Scientist: The target is a thioredoxin domain-containing protein from Flavobacterium. Its site spans helices and loops, mixing aromatic side chains with charged ones.

The target sequence is: MKNRILFFILLFTFLSNAQENCNLQFSKKDEIYAIDTKDLKCIAENSKTKNTIFFTFGVWCKPCRLHLPNAIQFSIENNIDLYILLVEAEGDEKTKEAIKYLKGIKEDIKIVILKDELYGTKRSEKNKKFVTEITPKDFENIDDYSKYILLNNKGEILMVTNWKDNNGNDWRDDSKMIQKKILPLL

The starting design, a 91-residue minibinder, is: SEAEEKIANGVGDEEAERLAEFFAKFSDEDLNALIEAVEKKDRKRVKEIVERAAKEAGAEEYLELYAQNFGDNPSDSRLEVLKILVEEVLA

Predicted structure:
């Protein structure tokens, strides 16, 4: 009896993550955490890895779906703490669809969503406001999707990619962009 | 193509088709006026044209789809996507 209780406590602590340390807002509508820029940086600061990536995603977004396997593989190979950041409204059907899609690819994939309260409910305005906040001033402010937001473990943003970072390559395949723009910053 | 790449990076394939259906309901005069407003970055004029043309075409049901992709005050990058979509309809 006592050994089984201790086992469940230890199993629970193995399921703990940086999201709990940052006092994240839980979205009951989607059963995932809703975040803002402050939370994003806190997650990176509290990660056990040197680097954290937030990859912006919508299920309707073809580049997001095509690039996702590369984002996952690169993160595994380089010990990067990967979060998929949803850009639809909390509780929206496209949010539910995205969660189902992502879990189907990798059951333990970490999913977070932009706060409706802070960013609104319309995808374009939500993403525009968030991207403006997260993009360092010396980076071009482009509110596209399939963005890699790379942080160090001090919560500093090292890179925010956009579609131009893959110029000269097949837009369906971001592997060369990852090697050129992200890998050197690890 | 470059147009295909910019649409894919800005809008999903299924939503791009629905937005093309929406803009195809506009007159050529309104589509050209819309392109001109986008080129001038006149966001107020863009909104006025879209809302009026949608009402005149009986296509107001598409306005939520439009707002989800462009909003009331689209960024420069969103305006470029909008221009490409409208130009593809005119072609």
């Amino acid at each position: 009896m006592k050994n089984r209780i201790l086992f469940f406590i230890l199993l629970f602590t193995f399921l703990s993550n940086a999201q709990e340390n940052c006092n994240l807002q839980f979205s009951k509508k989607d059963e995932i955490y809703a975040i803002d820029t402050k939370d994003l940086k806190c997650i990176a600061e509290n990660s056990k890895t040197k680097n954290t990536i937030f990859f912006t995603f919508g299920v309707w977004c073809k580049p997001c779906r095509l690039h996702l396997p590369n984002a996952i593989q690169f993160s595994i190979e380089n010990n990067i703490d990967l979060y998929i950041l949803l850009v639809e409204a909390e509780g929206d059907e496209k949010t539910k669809e995205a969660i189902k899609y992502l879990k189907g690819i990798k059951e333990d994939i970490k999913i977070v969503i932009l706060k409706d309260e802070l960013y609104g409910t319309k995808r374009s305005e939500k993403n525009k406001k968030f991207v403006t906040e997260i993009t360092p001033k010396d980076f071009e402010n482009i509110d596209d999707y399939s963005k890699y937001i790379l942080l160090n473990n001090k919560g500093e943003i090292l890179m925010v990619t956009n579609w131009k970072d893959n110029n000269g390559n097949d837009w369906r395949d971001d592997s060369k962009m990852i090697q050129k723009k992200i890998l050197p910053l690890l | 193509s470059e147009a295909e790449e910019k649409i894919a990076n800005g809008v999903g394939d299924e939503e791009a088709e629905r937005l093309a259906e929406f803009f195809a309901k506009f007159s050529d005069e309104d589509l050209n006026a819309l392109i001109e407003a986008v080129e001038k970055k006149d966001r107020k004029r863009v909104k006025e044209i879209v809302e009026r043309a949608a009402k005149e075409a009986g296509a107001e049901e598409y306005l939520e789809l439009y707002a989800q992709n462009f909003g009331d005050n689209p960024s420069d990058s969103r305006l470029e996507v909008l221009k490409i979509l409208v130009e593809e309809v005119l072609a």

What are the comparisons based on?

Colleague: Every effect reflects how a structure prediction rates the interface, so structures and outcomes alike are computed rather than measured. Each variant is compared with the template, the best design so far.

Scientist: What does F70H do, in the binder's helix 5?

Colleague: The modelled interaction gets weaker. Either ring only grazes target S124. Elsewhere, binder S77 loses its hydrogen bond to target D143, while binder E2 and R78 gain contacts, so the contacts offer no clear explanation.

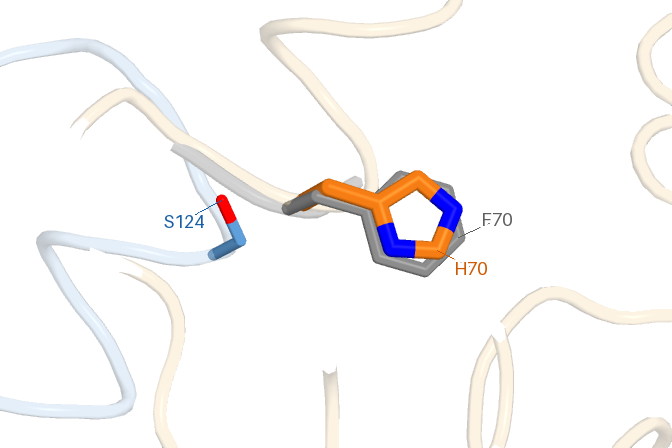
F70H beside target S124, with the old side chain gray, the new one orange and target residues blue. Each close-up shows one of several predicted models, with close polar atoms joined by dashes; the text counts only contacts that most of the models share.

Scientist: And V11K/E64Q, in a loop and helix 5?

Colleague: Predicted affinity is far lower. In the template, V11 brushes target W60 and E64 forms a salt bridge with target K122. The variant cannot be placed reliably on the target, so its contacts are unknown, and this pair alone cannot show which swap is responsible.

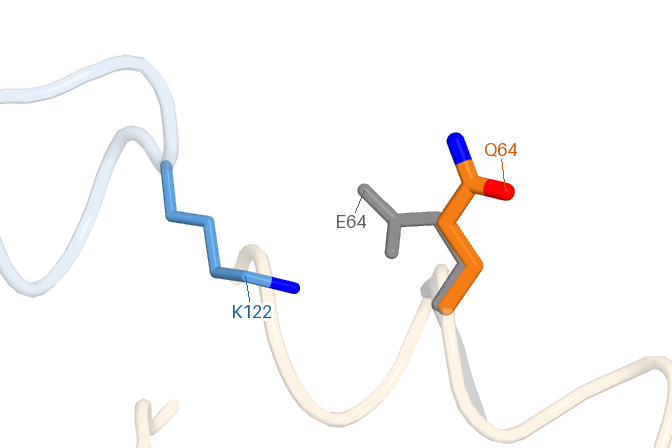
E64Q near target K122, with the variant laid onto the earlier design's pose.

Scientist: What about S77L, in helix 6?

Colleague: The calculation favors it, and it becomes the template. Serine's hydrogen bond to target D143 gives way to leucine resting against target D144. Binder R78 gains hydrogen bonds to target Y145 and the D143 backbone, and binder E4 meets target W171, so the benefit may be partly indirect.

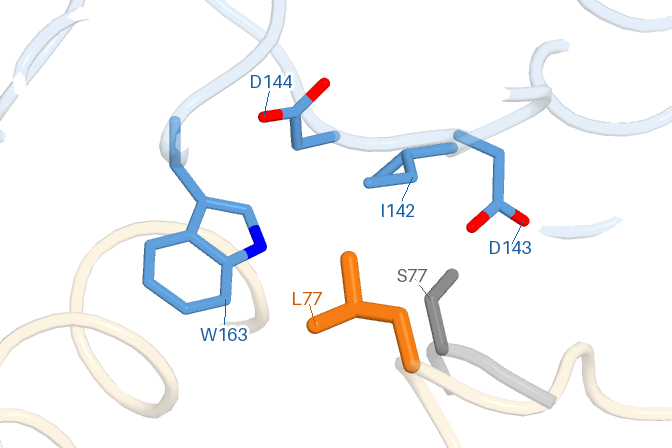
S77L among target I142, D143, D144 and W163.

Scientist: How does N9F fare, in helix 1?

Colleague: The modelled interaction gets much stronger, and the swap is carried forward. Asparagine only skims target P63, D144, Y145 and W163. Phenylalanine nestles against target P63, H67, D144, S146, W163 and W171, and its backbone hydrogen-bonds to that of Y145. A large nonpolar ring probably fills a pocket that the small amide leaves mostly empty. Nearby, binder E5 gains a hydrogen bond to target N166, while binder E4 leaves target W171.

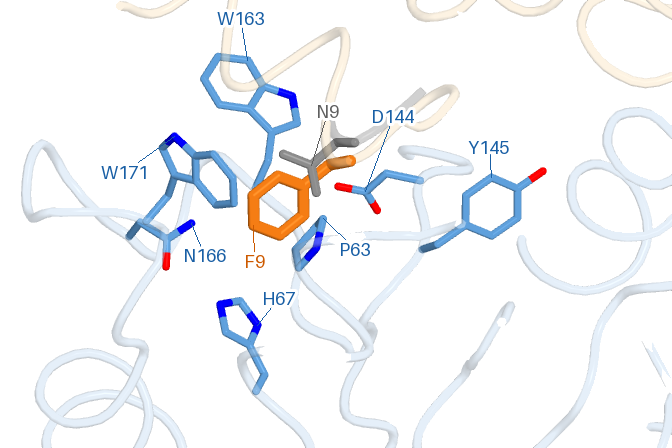
N9F among target P63, H67, D144, Y145, W163, N166 and W171.

Scientist: And F9Y, at the same position?

Colleague: Predicted affinity is about the same, so F9 stays. Tyrosine keeps the same contacts and adds a hydrogen bond to target N166. That bond may only repay the cost of taking the hydroxyl out of water.

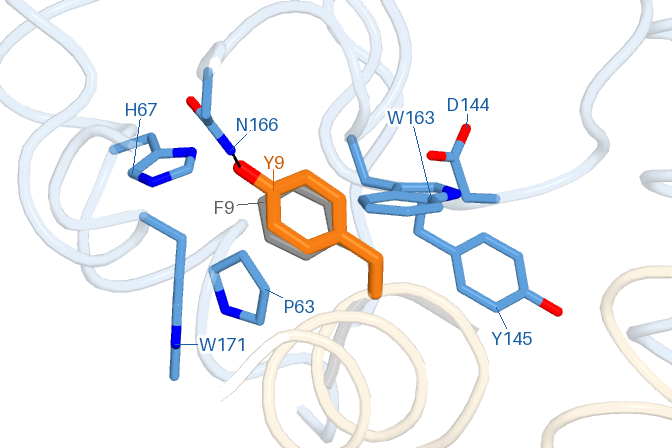
F9Y among target P63, H67, D144, Y145, W163, N166 and W171.

Scientist: What comes of E5M/V38I, in helices 1 and 3?

Colleague: The calculation has no real preference, and the template stands. Methionine lies against target W163 and W171 as glutamate does, but lacks the hydrogen bond to target N166, which suggests that bond is dispensable. Neither residue at binder position 38 keeps in contact with the target.

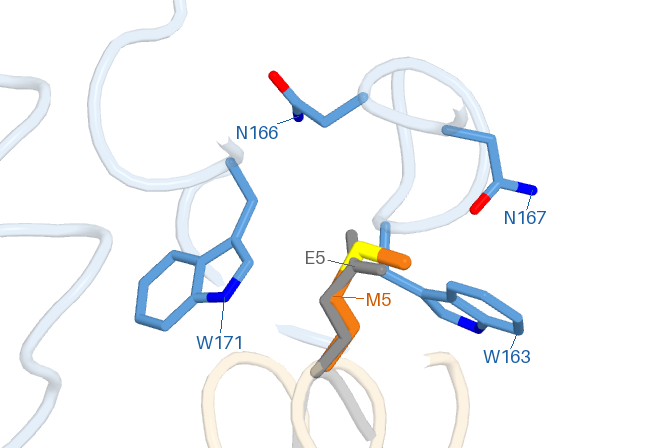
E5M near target W163, N166, N167 and W171.

Scientist: What does F9M do?

Colleague: It lowers predicted affinity. Methionine still reaches target P63, D144 and W163, but loses H67, S146, W171 and the backbone bond to Y145. Since phenylalanine and tyrosine both outdo it, the pocket seems to need a broad, flat ring beyond mere hydrophobicity.

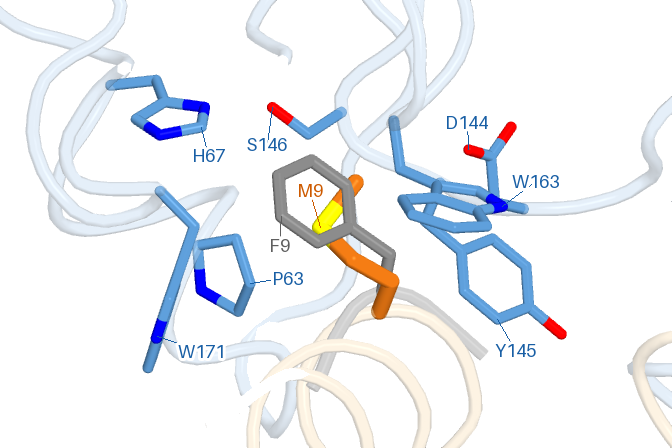
F9M among target P63, H67, D144, Y145, S146, W163 and W171.

Scientist: And A8S, next door in helix 1?

Colleague: It is strongly disfavored by the calculation. Serine sits against target P63 and W171 just as alanine does, but a hydroxyl probably suits those rings poorly. Other contacts go too: binder E5 and F70 lose hydrogen bonds to target N166 and S124, respectively, and binder F9 comes away from target D144.

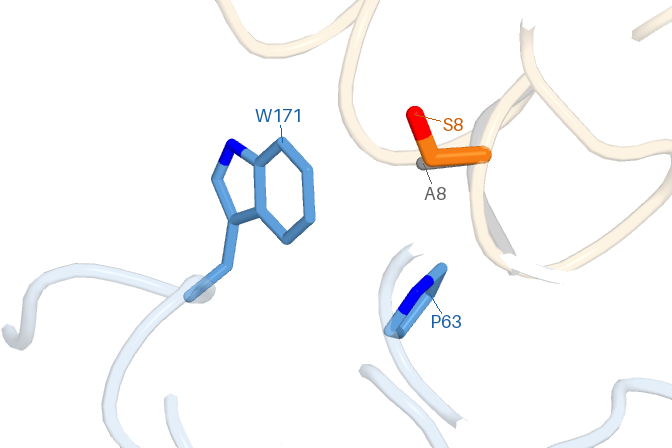
A8S beside target P63 and W171.

Scientist: How about K6I/E64D, in helices 1 and 5?

Colleague: The modelled interaction hardly changes, and neither swap is kept. Isoleucine leans on target W163 as lysine does, plausibly because both offer a hydrocarbon surface. The shorter aspartate loses the salt bridge to target K122, with no evident cost to the pair.

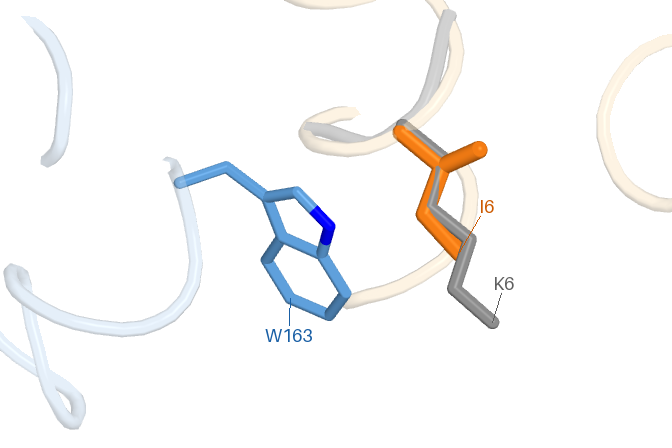
K6I beside target W163.

Scientist: And E4D/E64T, in the same two helices?

Colleague: Predicted affinity is lower. Binder E4 and E64 form salt bridges with target R172 and K122, respectively, and neither replacement holds a lasting contact. Binder E5 also loses its bond to target N166. The losses may add up, but this variant cannot separate them.

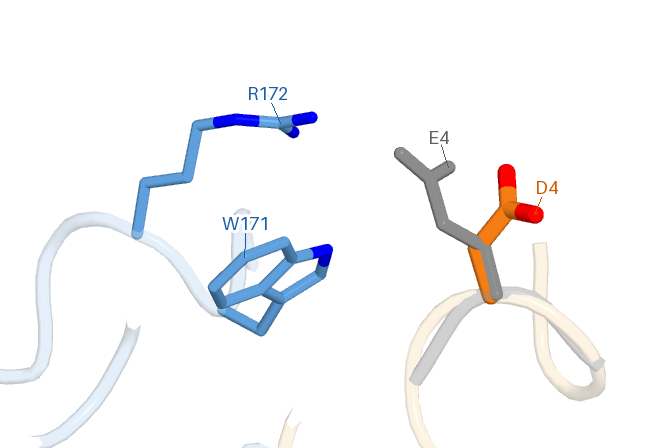
E4D near target W171 and R172.

Scientist: What happens with A67W/D72A, in helix 5 and the following loop?

Colleague: The calculation rates it about level with the template, which stays. Binder A67 barely reaches target K122 and S124, whereas W67 hydrogen-bonds to S124 through its own backbone. D72A removes a negative charge near target E125 and keeps its backbone bond to that residue. Both changes look helpful, so the contacts leave the result unexplained.

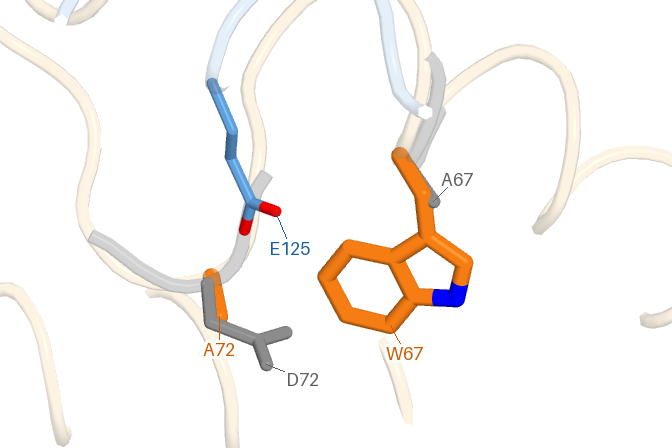
A67W/D72A with target E125.

Scientist: And A67S/L77S, in helices 5 and 6?

Colleague: Predicted affinity is higher, and both swaps enter the template. Binder S67 hydrogen-bonds to target K122 and, through its backbone, to target S124. The restored S77 gives up leucine's contact with target D144, touches target I142 and bonds to D143 again. Binder S75 settles against target K128, binder R78 trades its salt bridge and backbone bond with target D143 for packing, and binder A8 leaves target P63.

Small hydroxyl groups plausibly suit this polar surface. Leucine's earlier advantage hints that S67 supplies the gain, but neither swap is isolated on this template.

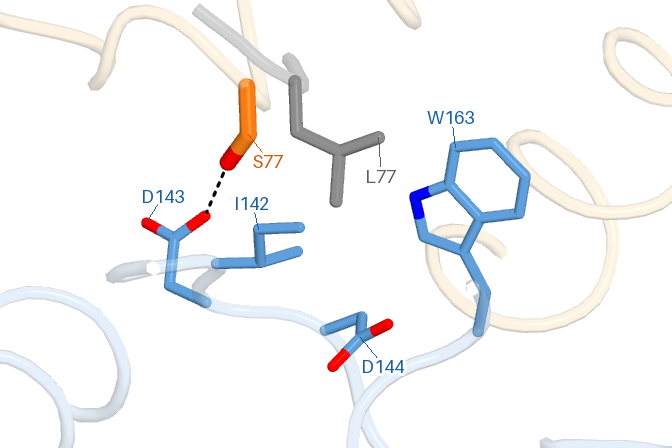
L77S among target I142, D143, D144 and W163.

Scientist: What about E4V/K6M, both in helix 1?

Colleague: The modelled interaction is essentially unchanged, so the template stands. Valine gives up the salt bridge to target R172 and only brushes target W171, while methionine takes over lysine's contact with target W163. That bridge appears dispensable, unless methionine compensates.

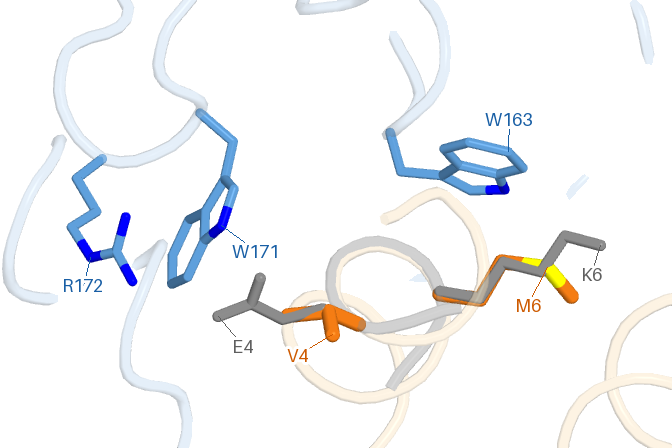
E4V/K6M near target W163, W171 and R172.

Scientist: What does E64T do alone?

Colleague: Predicted affinity barely moves, and E64 stays. Threonine loses the salt bridge to target K122 and makes no stable contact in its place. The drop with E4D/E64T may therefore come from E4D or the combination, though the template has changed since.

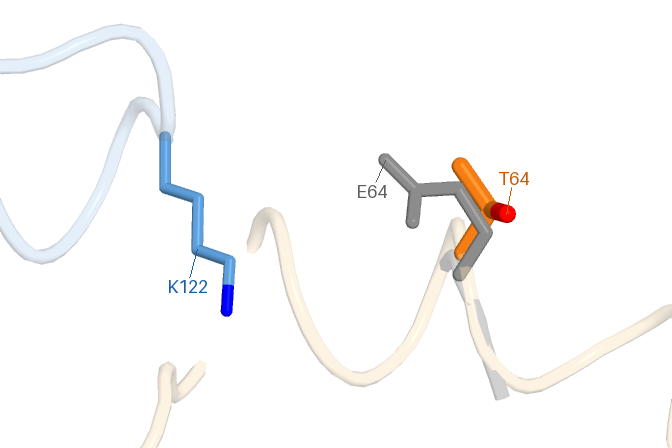
E64T near target K122.

Scientist: And E64Q alone?

Colleague: It is neither favored nor disfavored by the calculation, and is not kept. Neutral glutamine also loses the bridge to target K122. This casts suspicion on V11K in the V11K/E64Q pair, again allowing for the different template.

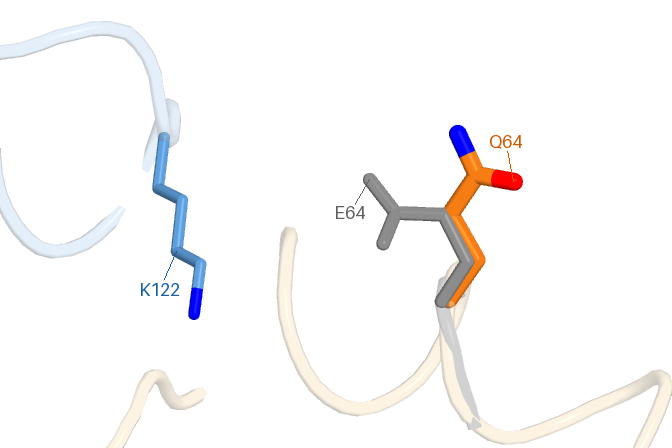
E64Q near target K122.

Scientist: Which design is best overall?

Colleague: The template that emerges from A67S/L77S, with far higher predicted affinity than the start and a confidently modelled interface. Because position 77 is serine again, it differs from the start only by N9F/A67S.

Its sequence is: SEAEEKIAFGVGDEEAERLAEFFAKFSDEDLNALIEAVEKKDRKRVKEIVERAAKEAGAEEYLELYSQNFGDNPSDSRLEVLKILVEEVLA

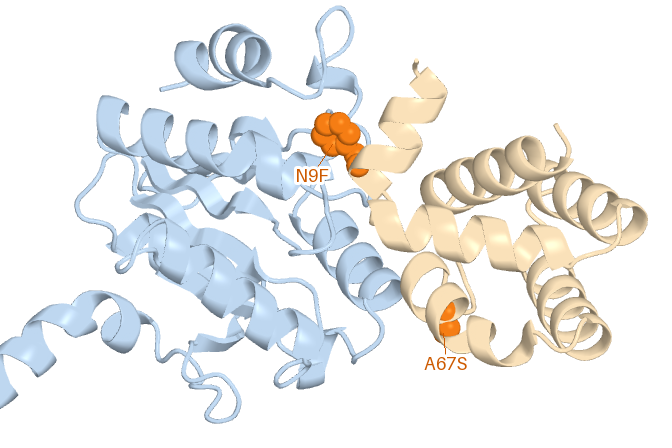
The final complex, with the target pale blue, the binder pale orange and the side chains changed by N9F/A67S as orange spheres.

Scientist: So what does this target want from a binder?

Colleague: Above all, the predictions favor phenylalanine or tyrosine at binder position 9, in the pocket lined by target P63, H67, W163 and W171, with a small nonpolar alanine at position 8. Binder positions 5 and 6 cover the neighboring tryptophan surface and seem to accept either long charged or nonpolar side chains.

The other patch is polar. Binder S67 through N73 hydrogen-bond along target K122 to K128, often through backbone atoms, while binder S75 and S77 bond to target D143. Serines at binder positions 67 and 77 are favored together, and the salt bridge from binder E64 appears optional.

The swaps to avoid, by these predictions, are A8S, F9M and F70H, along with the pairs E4D/E64T and V11K/E64Q.